# Substitutions in a minibinder against a phage tail protein

Target, a phage tail protein: MATTKTLITNGTISFELNTEVAKVEMFRIAQAAGFTGGKTSFMNLLNGKVKATNGFTLVEQVVVDKAVVAKTADKVGMLKDLGHDIHVVEANTETYGTIVTEKGRVQLNPLNNGTFSVMVFPKKGYANDDIVKAAGGEAKSQYVKMGKLSASEVQSLVTDLN

Starting binder: MNEYLEVIKQFLGPGSRKVAEEIFRMVEEKAKDPELKERLFRKLFREVLEAVRDAREEDPDSKVSPYELLEVLRDVVIEEIKKQ

The predicted pose of the binder on its target:
């Protein structure tokens, strides 16, 4: 038996409409997630008067249990193959590694597509701009986003940051 | 119960959850100004969501740990509380 759930989503994060959560709390959380409208605009979305506003969309999603063919990757192996005395954390729901360089700590999240999602956190004495000058990337508030990198690109990054 | 924390915990493994819980508790207990408290909760929420969003654009089916980001955010929160 298929069931439906009503969701508010901005493509990245979704909220199920739950009658136990106060609508004021939902609005506050939506604002933090990028909703730029006022409370009235948000309530119109919740009440179904509009289907989309301010980057959020009200959708009805059919809940279907289906087997999904999953990509398989040896994520621990991907990290260990990089070398550099990488510190690997293995967990049921996430596996990541950290390589320490002179200019920054390189956090590597192995992806199912065989690449790495890479963030660089400057070490004491360095700013985001120093990382960008040395290795490129996009400065965020607390780190430099390197984006999706191959293993060979990670090796170049580590070289650039030493 | 902090609703920001509950939402971001969906994206976190055990180690990251522990750090996030410590940070949120620190803000709840030590940020005396309600406006500062809300600003810090929203900053933590936005920073984690942005990192997760970026990773999902790179591979929608992968889980990404923001552990190092959380460690840095803990230091940011400590400094903001010292300034109050």
């Amino acid at each position: 038996m298929a069931t439906t759930k009503t969701l508010i989503t901005n493509g990245t994060i979704s909220f199920e409409l739950n009658t136990e959560v106060a609508k004021v709390e939902m609005f506050r959380i939506a604002q933090a997630a990028g909703f730029t409208g006022g409370k009235t605009s948000f309530m119109n979305l919740l009440n179904g008067k509009v289907k989309a506003t301010n980057g959020f969309t009200l959708v009805e999603q059919v809940v279907v249990d289906k087997a999904v063919v999953a990509k398989t990757a040896d994520k621990v192996g991907m990290l260990k193959d990089l070398g550099h005395d990488i510190h690997v954390v293995e967990a049921n729901t996430e596996t990541y590694g950290t390589i320490v360089t002179e200019k920054g700590r390189v956090q590597l999240n192995p992806l199912n597509n065989g690449t790495f999602s890479v963030m660089v956190f400057p070490k004491k004495g360095y700013a985001n701009d120093d990382i960008v000058k040395a290795a490129g990337g996009e400065a965020k508030s607390q780190y430099v986003k390197m984006g999706k990198l191959s293993a060979s690109e990670v090796q170049s990054l580590v070289t650039d940051l030493n | 119960m902090n609703e920001y924390l509950e939402v971001i915990k969906q994206f976190l493994g055990p180690g990251s959850r522990k750090v996030a819980e410590e940070i949120f508790r620190m803000v709840e207990e030590k940020a005396k100004d309600p406006e500062l408290k809300e600003r810090l909760f929203r900053k933590l929420f936005r920073e984690v969501l942005e990192a997760v969003r970026d990773a999902r654009e790179e591979d929608p089916d992968s889980k990404v740990s923001p552990y190092e980001l959380l460690e840095v955010l803990r230091d940011v929160v400590i400094e903001e509380i010292k300034k109050q």

All structures and binding changes here are computational predictions, not experimental observations.

## Step 1

Problem: Binder A51, in helix 3, grazes target M119 and Y143. Binder E58 hydrogen-bonds to target N113, S117 and K148. Categorise A51Y with E58D: predicted to be affinity-enhancing, affinity-reducing or affinity-neutral.

Solution: Affinity-enhancing, as modelled. Y51 lies against target M119 and Y143 and hydrogen-bonds to Q107 and N109, probably filling space that alanine leaves empty. D58 forms a salt bridge with target K148. Either could be responsible, and both enter the parent, the best design so far, on which each step builds.

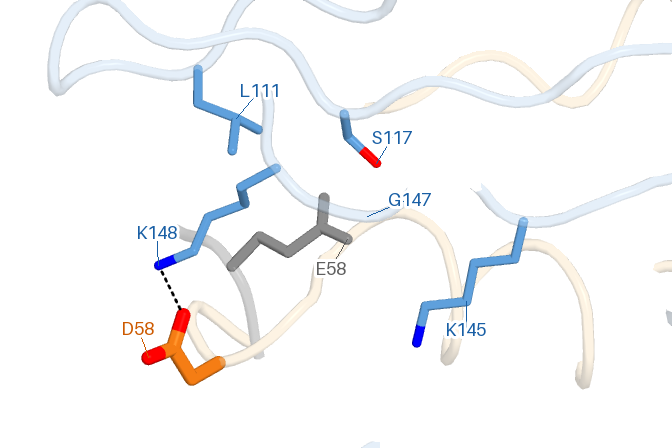
E58D near target S117 and K148, with the old side chain gray, the new one orange and target residues blue. Throughout, dashed lines are the polar contacts of just the one model drawn; the discussion ignores those that don't recur across predictions.

## Step 2

Problem: In binder helix 3, L49 rests on target A33, and E57 on G147 and K148. Is predicted binding worse or better with L49I and E57R?

Solution: Worse. I49 has no lasting target contact, and R57 brings positive charge near target K145. Lost packing, repulsion or both may be to blame.

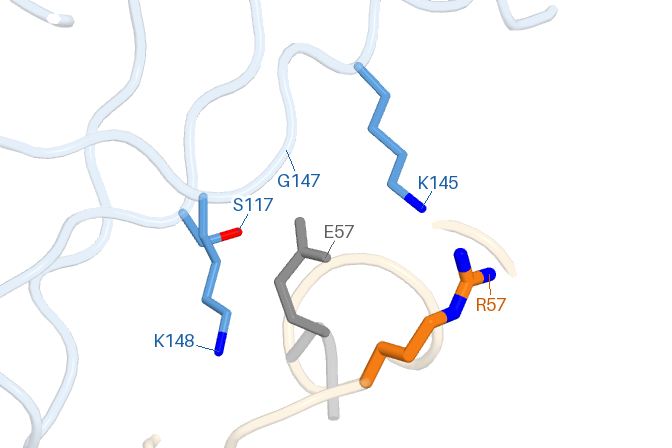
E57R near target K145, G147 and K148.

## Step 3

Problem: Binder Y51 touches target Q107, N109, M119 and Y143, while loop residue S62 brushes target L111. Are Y51I and S62D together predicted to be harmful or helpful?

Solution: Very harmful, apparently. I51 keeps hydrophobic contacts but cannot hydrogen-bond through its side chain to target Q107 or N109. D62 bonds to target Y96 and N109, yet the binder moves and loses two hydrogen bonds to target E94. The substitutions' separate effects are unknown.

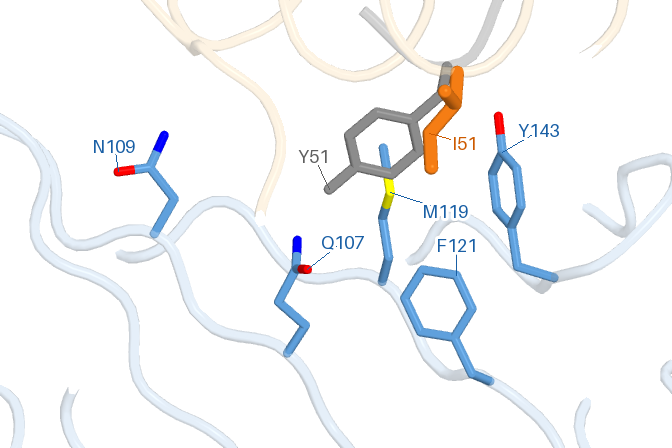
Y51I among target Q107, N109, M119 and Y143.

## Step 4

Problem: The parent's Y51 bonds to target Q107 and N109 and leans on M119 and Y143. Does Y51H alone make this a better binder in the model?

Solution: No, a worse one. H51 holds no consistent contact, and the binder repositions. Histidine is aromatic and polar, but probably too short to span the site as tyrosine does.

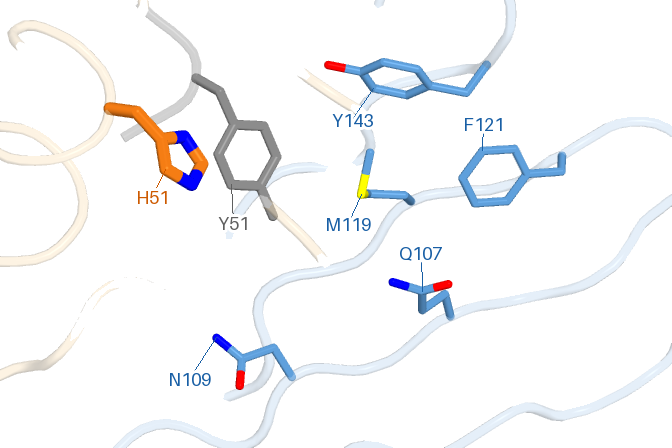
Y51H among target Q107, N109, M119 and Y143.

## Step 5

Problem: In binder helix 3, R46 skims target Q31 and A32, and E47 hydrogen-bonds to target S141. Describe briefly the predicted binding consequence of R46A with E47R.

Solution: Steep decline. A46 sits clear of the target, and R47 bonds to target Q142 instead. Binder R42 also leaves target A32. These modest contact changes do not readily explain so large a drop.

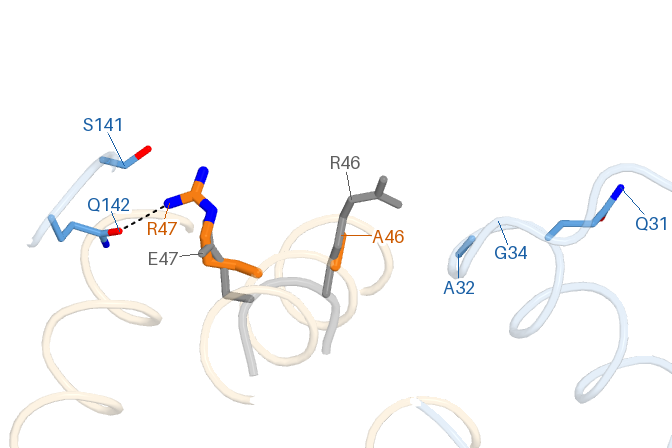
E47R and R46A near target Q31, A32, S141 and Q142.

## Step 6

Problem: Binder E47 bonds to target S141, and D54, also in helix 3, pairs with target K140 and bonds to Y143. Binder loop residue K63 hardly reaches target T93. Do E47D, D54L and K63E weaken or strengthen the predicted grip?

Solution: Neither; it is essentially unchanged, so the parent stays. D47 and E63 make only glancing contacts. With the binder shifted, L54 lies along target K140 and K145, where contact with the lysines' hydrocarbon stems may offset the lost salt bridge.

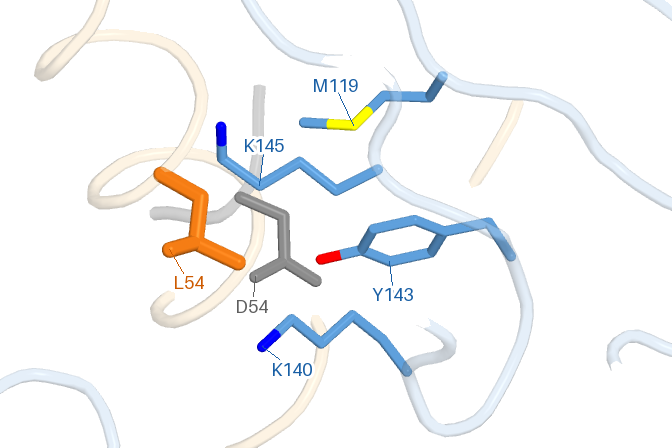
D54L near target K140, Y143 and K145.

## Step 7

Problem: Binder S65, in the loop before helix 4, hydrogen-bonds to target E94, touches Y96, and bonds through its backbone to Q107 and N109. Is S65A expected to enhance affinity, reduce it or leave it alone?

Solution: Enhance it, and A65 joins the parent. Alanine keeps only contact with target E94, but the binder resettles, and its E50 gains contacts with target K140, S141 and Y143. Giving up serine's polar contacts may permit a better overall fit.

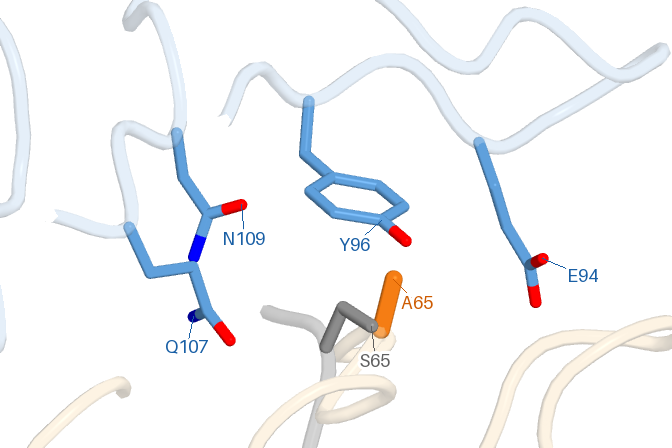
S65A near target E94, Y96, Q107 and N109.

## Step 8

Problem: F11, in binder helix 1, grazes target T12 and I13. E68, in helix 4, bonds to target T98, pairs with R105 and touches Q107 and F121. Is modelled binding worse or better with F11Q and E68P?

Solution: Better, and both are kept. Q11 hydrogen-bonds to the backbone of target S14. P68 retains contact with target Q107 and F121, while binder E71 takes over the R105 salt bridge. Proline often suits a helix's first turn, though either substitution could supply the gain.

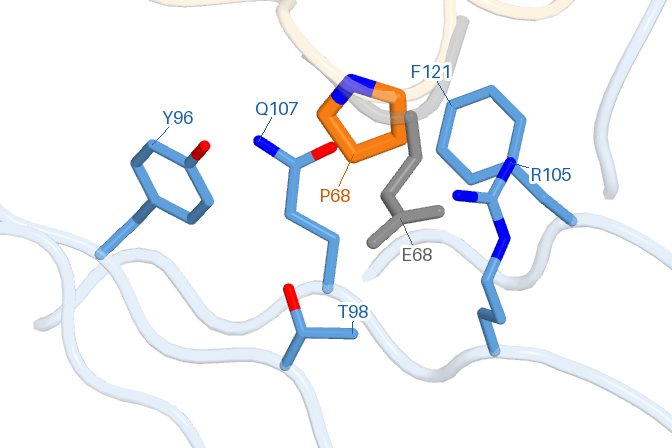
E68P near target T98, R105, Q107 and F121.

## Step 9

Problem: Binder Q11 bonds to the backbone of target S14. Binder D54 pairs with target K140 and K145 and bonds to Y143. Is Q11I with D54E harmful or helpful to predicted binding?

Solution: Harmful, apparently. I11 loses the backbone bond, which its nonpolar side chain cannot make. The longer E54 keeps both salt bridges but loses target Y143. Either loss could matter.

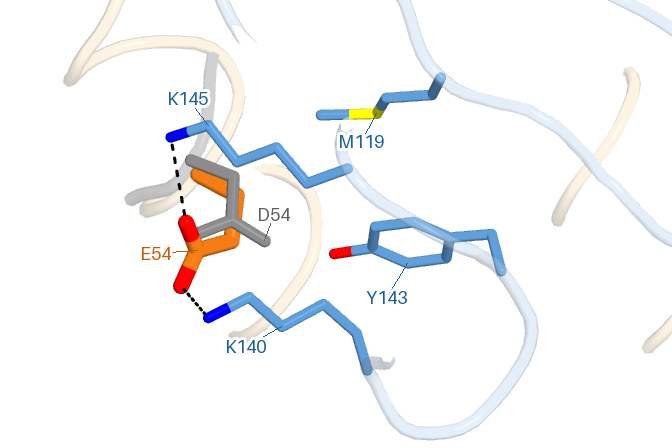
D54E near target K140, Y143 and K145.

## Step 10

Problem: V7, in binder helix 1, rests on target F15, and binder P68 on target Q107 and F121. Do V7W and P68V yield a better predicted binder?

Solution: No, it is about the same, and neither is kept. W7 only brushes target I13, so its extra bulk seems to add little. V68 retains target F121, suggesting that another small hydrophobic residue can serve here.

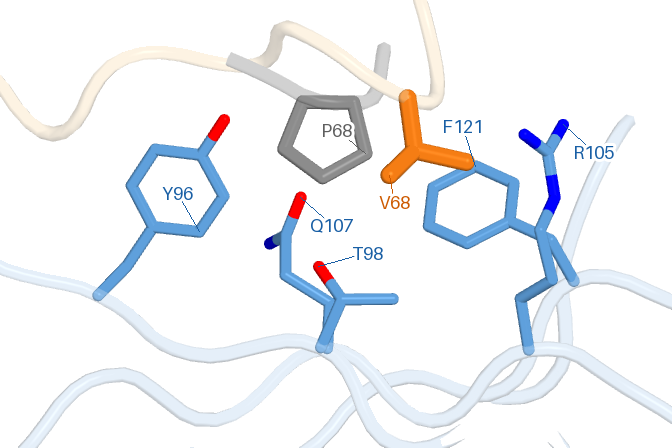
P68V near target Q107 and F121.

## Step 11

Problem: In binder helix 3, E50 touches target K140 and hydrogen-bonds to S141. D58 bonds to target S117 and touches G147 and K148. What is the computed binding consequence of E50I with D58P?

Solution: A large decline. I50 meets target I13 instead, and P58 is nearly out of contact. Two polar anchors disappear together, and proline may also distort the end of the helix.

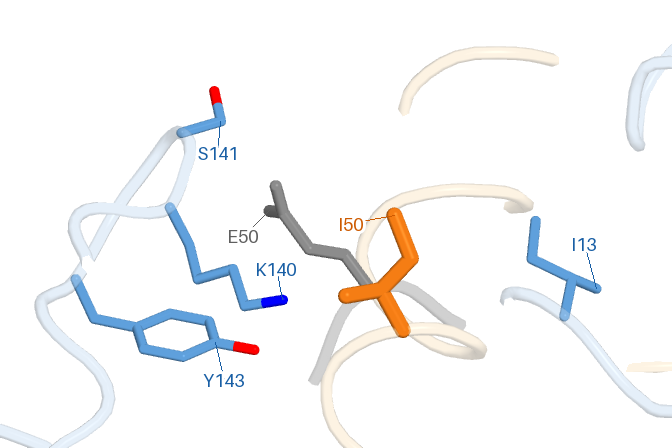
E50I near target I13, K140 and S141.

## Step 12

Problem: Binder L49 contacts target I13 and A33. Binder D54 engages target K140, Y143 and K145, and E57 also pairs with K145. Could you advise whether L49I, D54Y and E57A weaken or strengthen the modelled grip?

Solution: They weaken it greatly. I49 keeps only target I13, and A57 scarcely reaches K148. Y54 bonds to the backbones of target V118 and G147, but the salt bridges from positions 54 and 57 are gone. Removing both acids beside the lysines may be costly, although I49 could contribute.

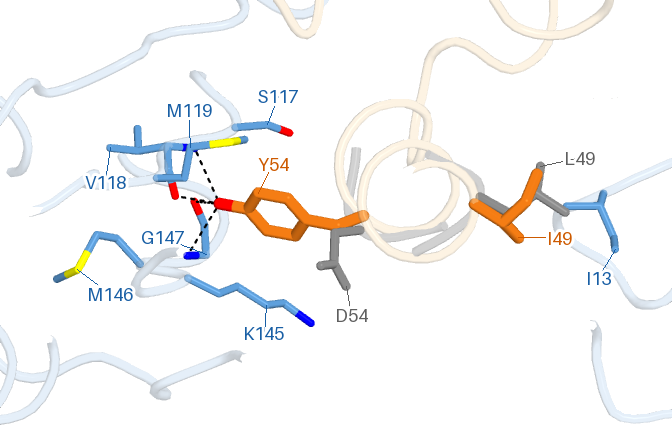
D54Y and L49I near target I13, V118, K145 and G147.

## Step 13

Problem: R17, in binder helix 2, has no regular target contact. A55, in helix 3, grazes target M119, and loop residue A65 contacts target E94 and Q107. Categorise the predicted effect on affinity of R17A, A55R and A65L.

Solution: Affinity-enhancing, and all three enter the parent. R55 hydrogen-bonds to target Q107 and S117 and lies across N109 and M119, while A17 and L65 make no lasting target contact. Arginine's reach into this polar strand surface is a plausible cause, but it is not tested alone.

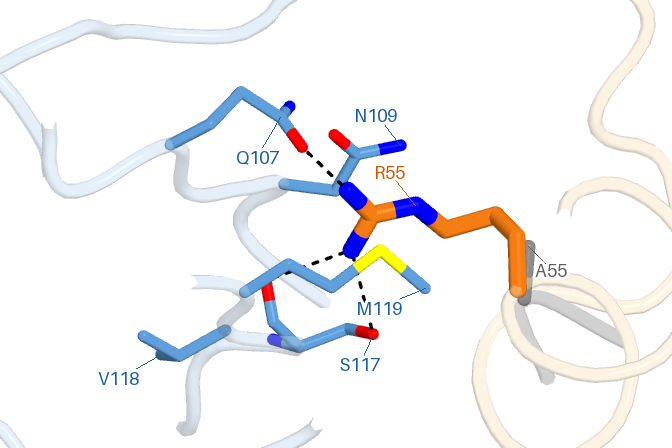
A55R among target Q107, N109, S117 and M119.

## Step 14

Problem: E71, in binder helix 4, forms a salt bridge with target R105. Is binding expected to be worse or better with E71L?

Solution: Worse. The binder adopts a different placement, with L71 against target R28 and I29 and binder E3 and Y4 off I29. The salt bridge probably helps hold the parent's orientation.

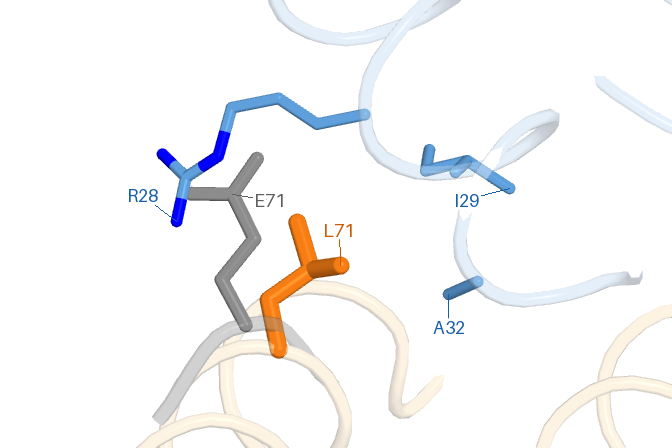
E71L near target R28, I29 and A32, with the old binder laid onto the new pose.

## Step 15

Problem: Binder E47 touches and hydrogen-bonds to target S141 and Q142. Does the model find E47H harmful or helpful?

Solution: Neither, apparently, so E47 stays. H47 keeps a bond to target Q142, and binder E50 gains contact with S141. This loop seems not to require a negative charge at position 47.

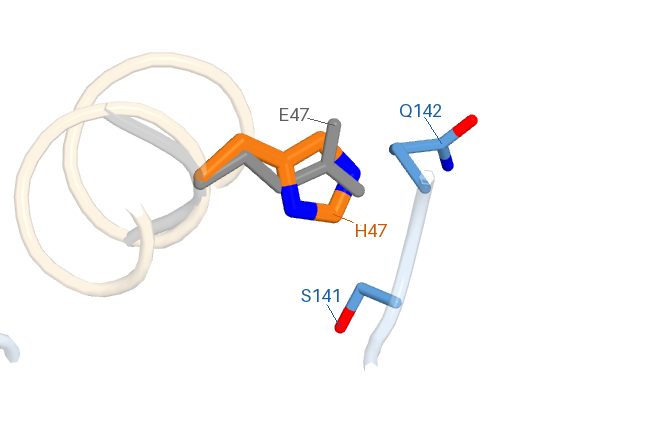
E47H beside target S141 and Q142.

## Step 16

Problem: Binder E47 bonds to target S141 and Q142, and Y51 rests on target M119 and Y143. Y67, in binder helix 4, covers target H87, V89, Y96 and T98. Do E47A, Y51S and Y67K make a better binder, by prediction?

Solution: No, a worse one. A47 loses both bonds, S51 keeps only target Y143, and K67 only Y96. Removing two broad rings probably costs packing, though no single substitution can be blamed.

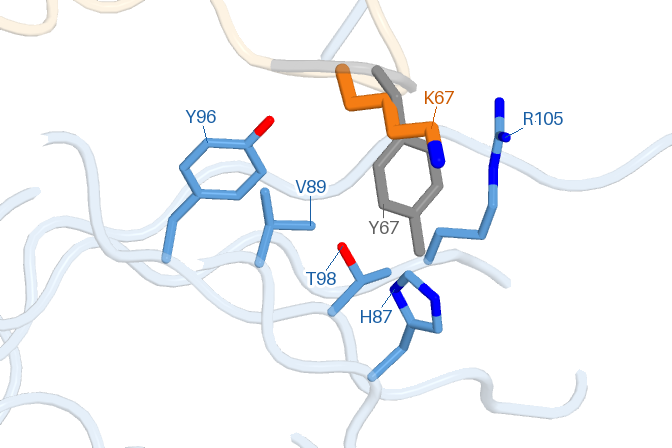
Y67K near target H87, V89, Y96 and T98.

## Step 17

Problem: Binder E57 forms a salt bridge with target K145. Describe the predicted binding consequence of E57N.

Solution: Negligible. N57 only skims target K145, so this salt bridge looks dispensable on its own. The parent is retained.

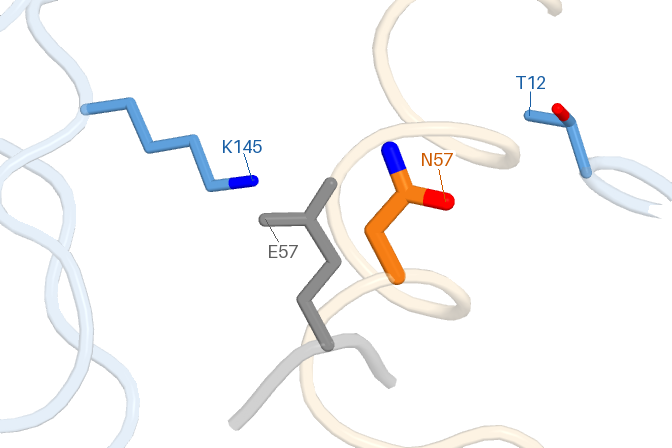
E57N near target T12 and K145.

## Step 18

Problem: E3, in binder helix 1, touches target V21 and I29 and sits near the similarly charged E25. Binder loop residue P66 rests on target Y96 and Q107. Do E3P and P66A weaken or strengthen the computed grip?

Solution: Neither appreciably, and the parent stands. P3 lies against target E25 and I29, while A66 loses contact. Relief of repulsion may balance the lost packing, or both effects may be small.

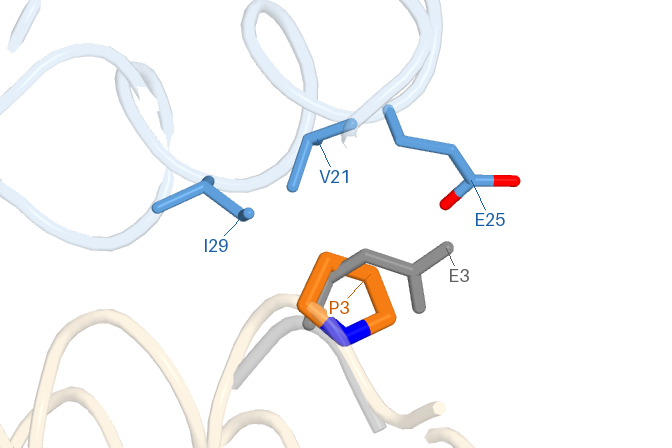
E3P near target V21, E25 and I29.

## What this target wants

The best design comes from step 13 and carries F11Q, R17A, A51Y, A55R, E58D, S65L and E68P. It is predicted to bind far better than the start, with a confidently modelled interface.

Final binder: MNEYLEVIKQQLGPGSAKVAEEIFRMVEEKAKDPELKERLFRKLFREVLEYVRDRREDDPDSKVLPYPLLEVLRDVVIEEIKKQ

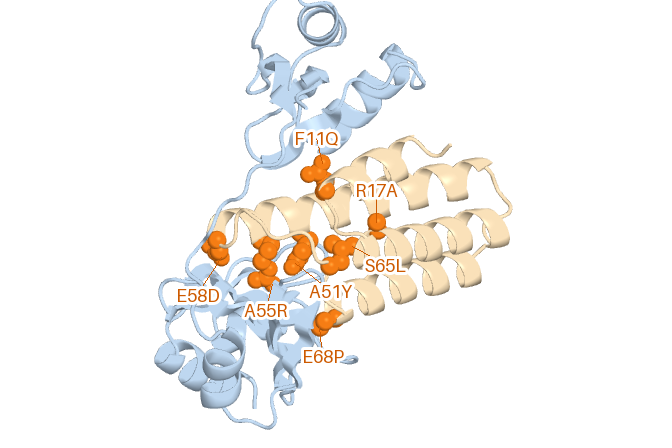
The final complex, with the target pale blue, the binder pale orange and side chains differing from the start as orange spheres.

In binder helix 3, the predictions favor tyrosine at 51 against target M119 and Y143, and designs with arginine at 55 reaching Q107 and S117. They favor acids at 50, 54 and 58 along target K140, S141, K145 and K148, although that evidence comes from combined substitutions and one variant tolerates leucine at 54. Binder F45 and L49 provide hydrophobic cover for target I13, I29, A32 and A33, while Y4 and V7 also meet I29.

Around helix 4, the favored designs have a nonpolar residue at 65, a broad ring at 67 over target Y96, a small hydrophobic residue at 68 against F121, and glutamate at 71 opposite R105. Histidine at 47 and asparagine at 57 are tolerated.

The predictions argue against shrinking binder Y51 or making E71 hydrophobic. Less certainly, they disfavor removing several helix 3 acids together, proline at 58, and arginine at 47 or 57 near the target's lysines.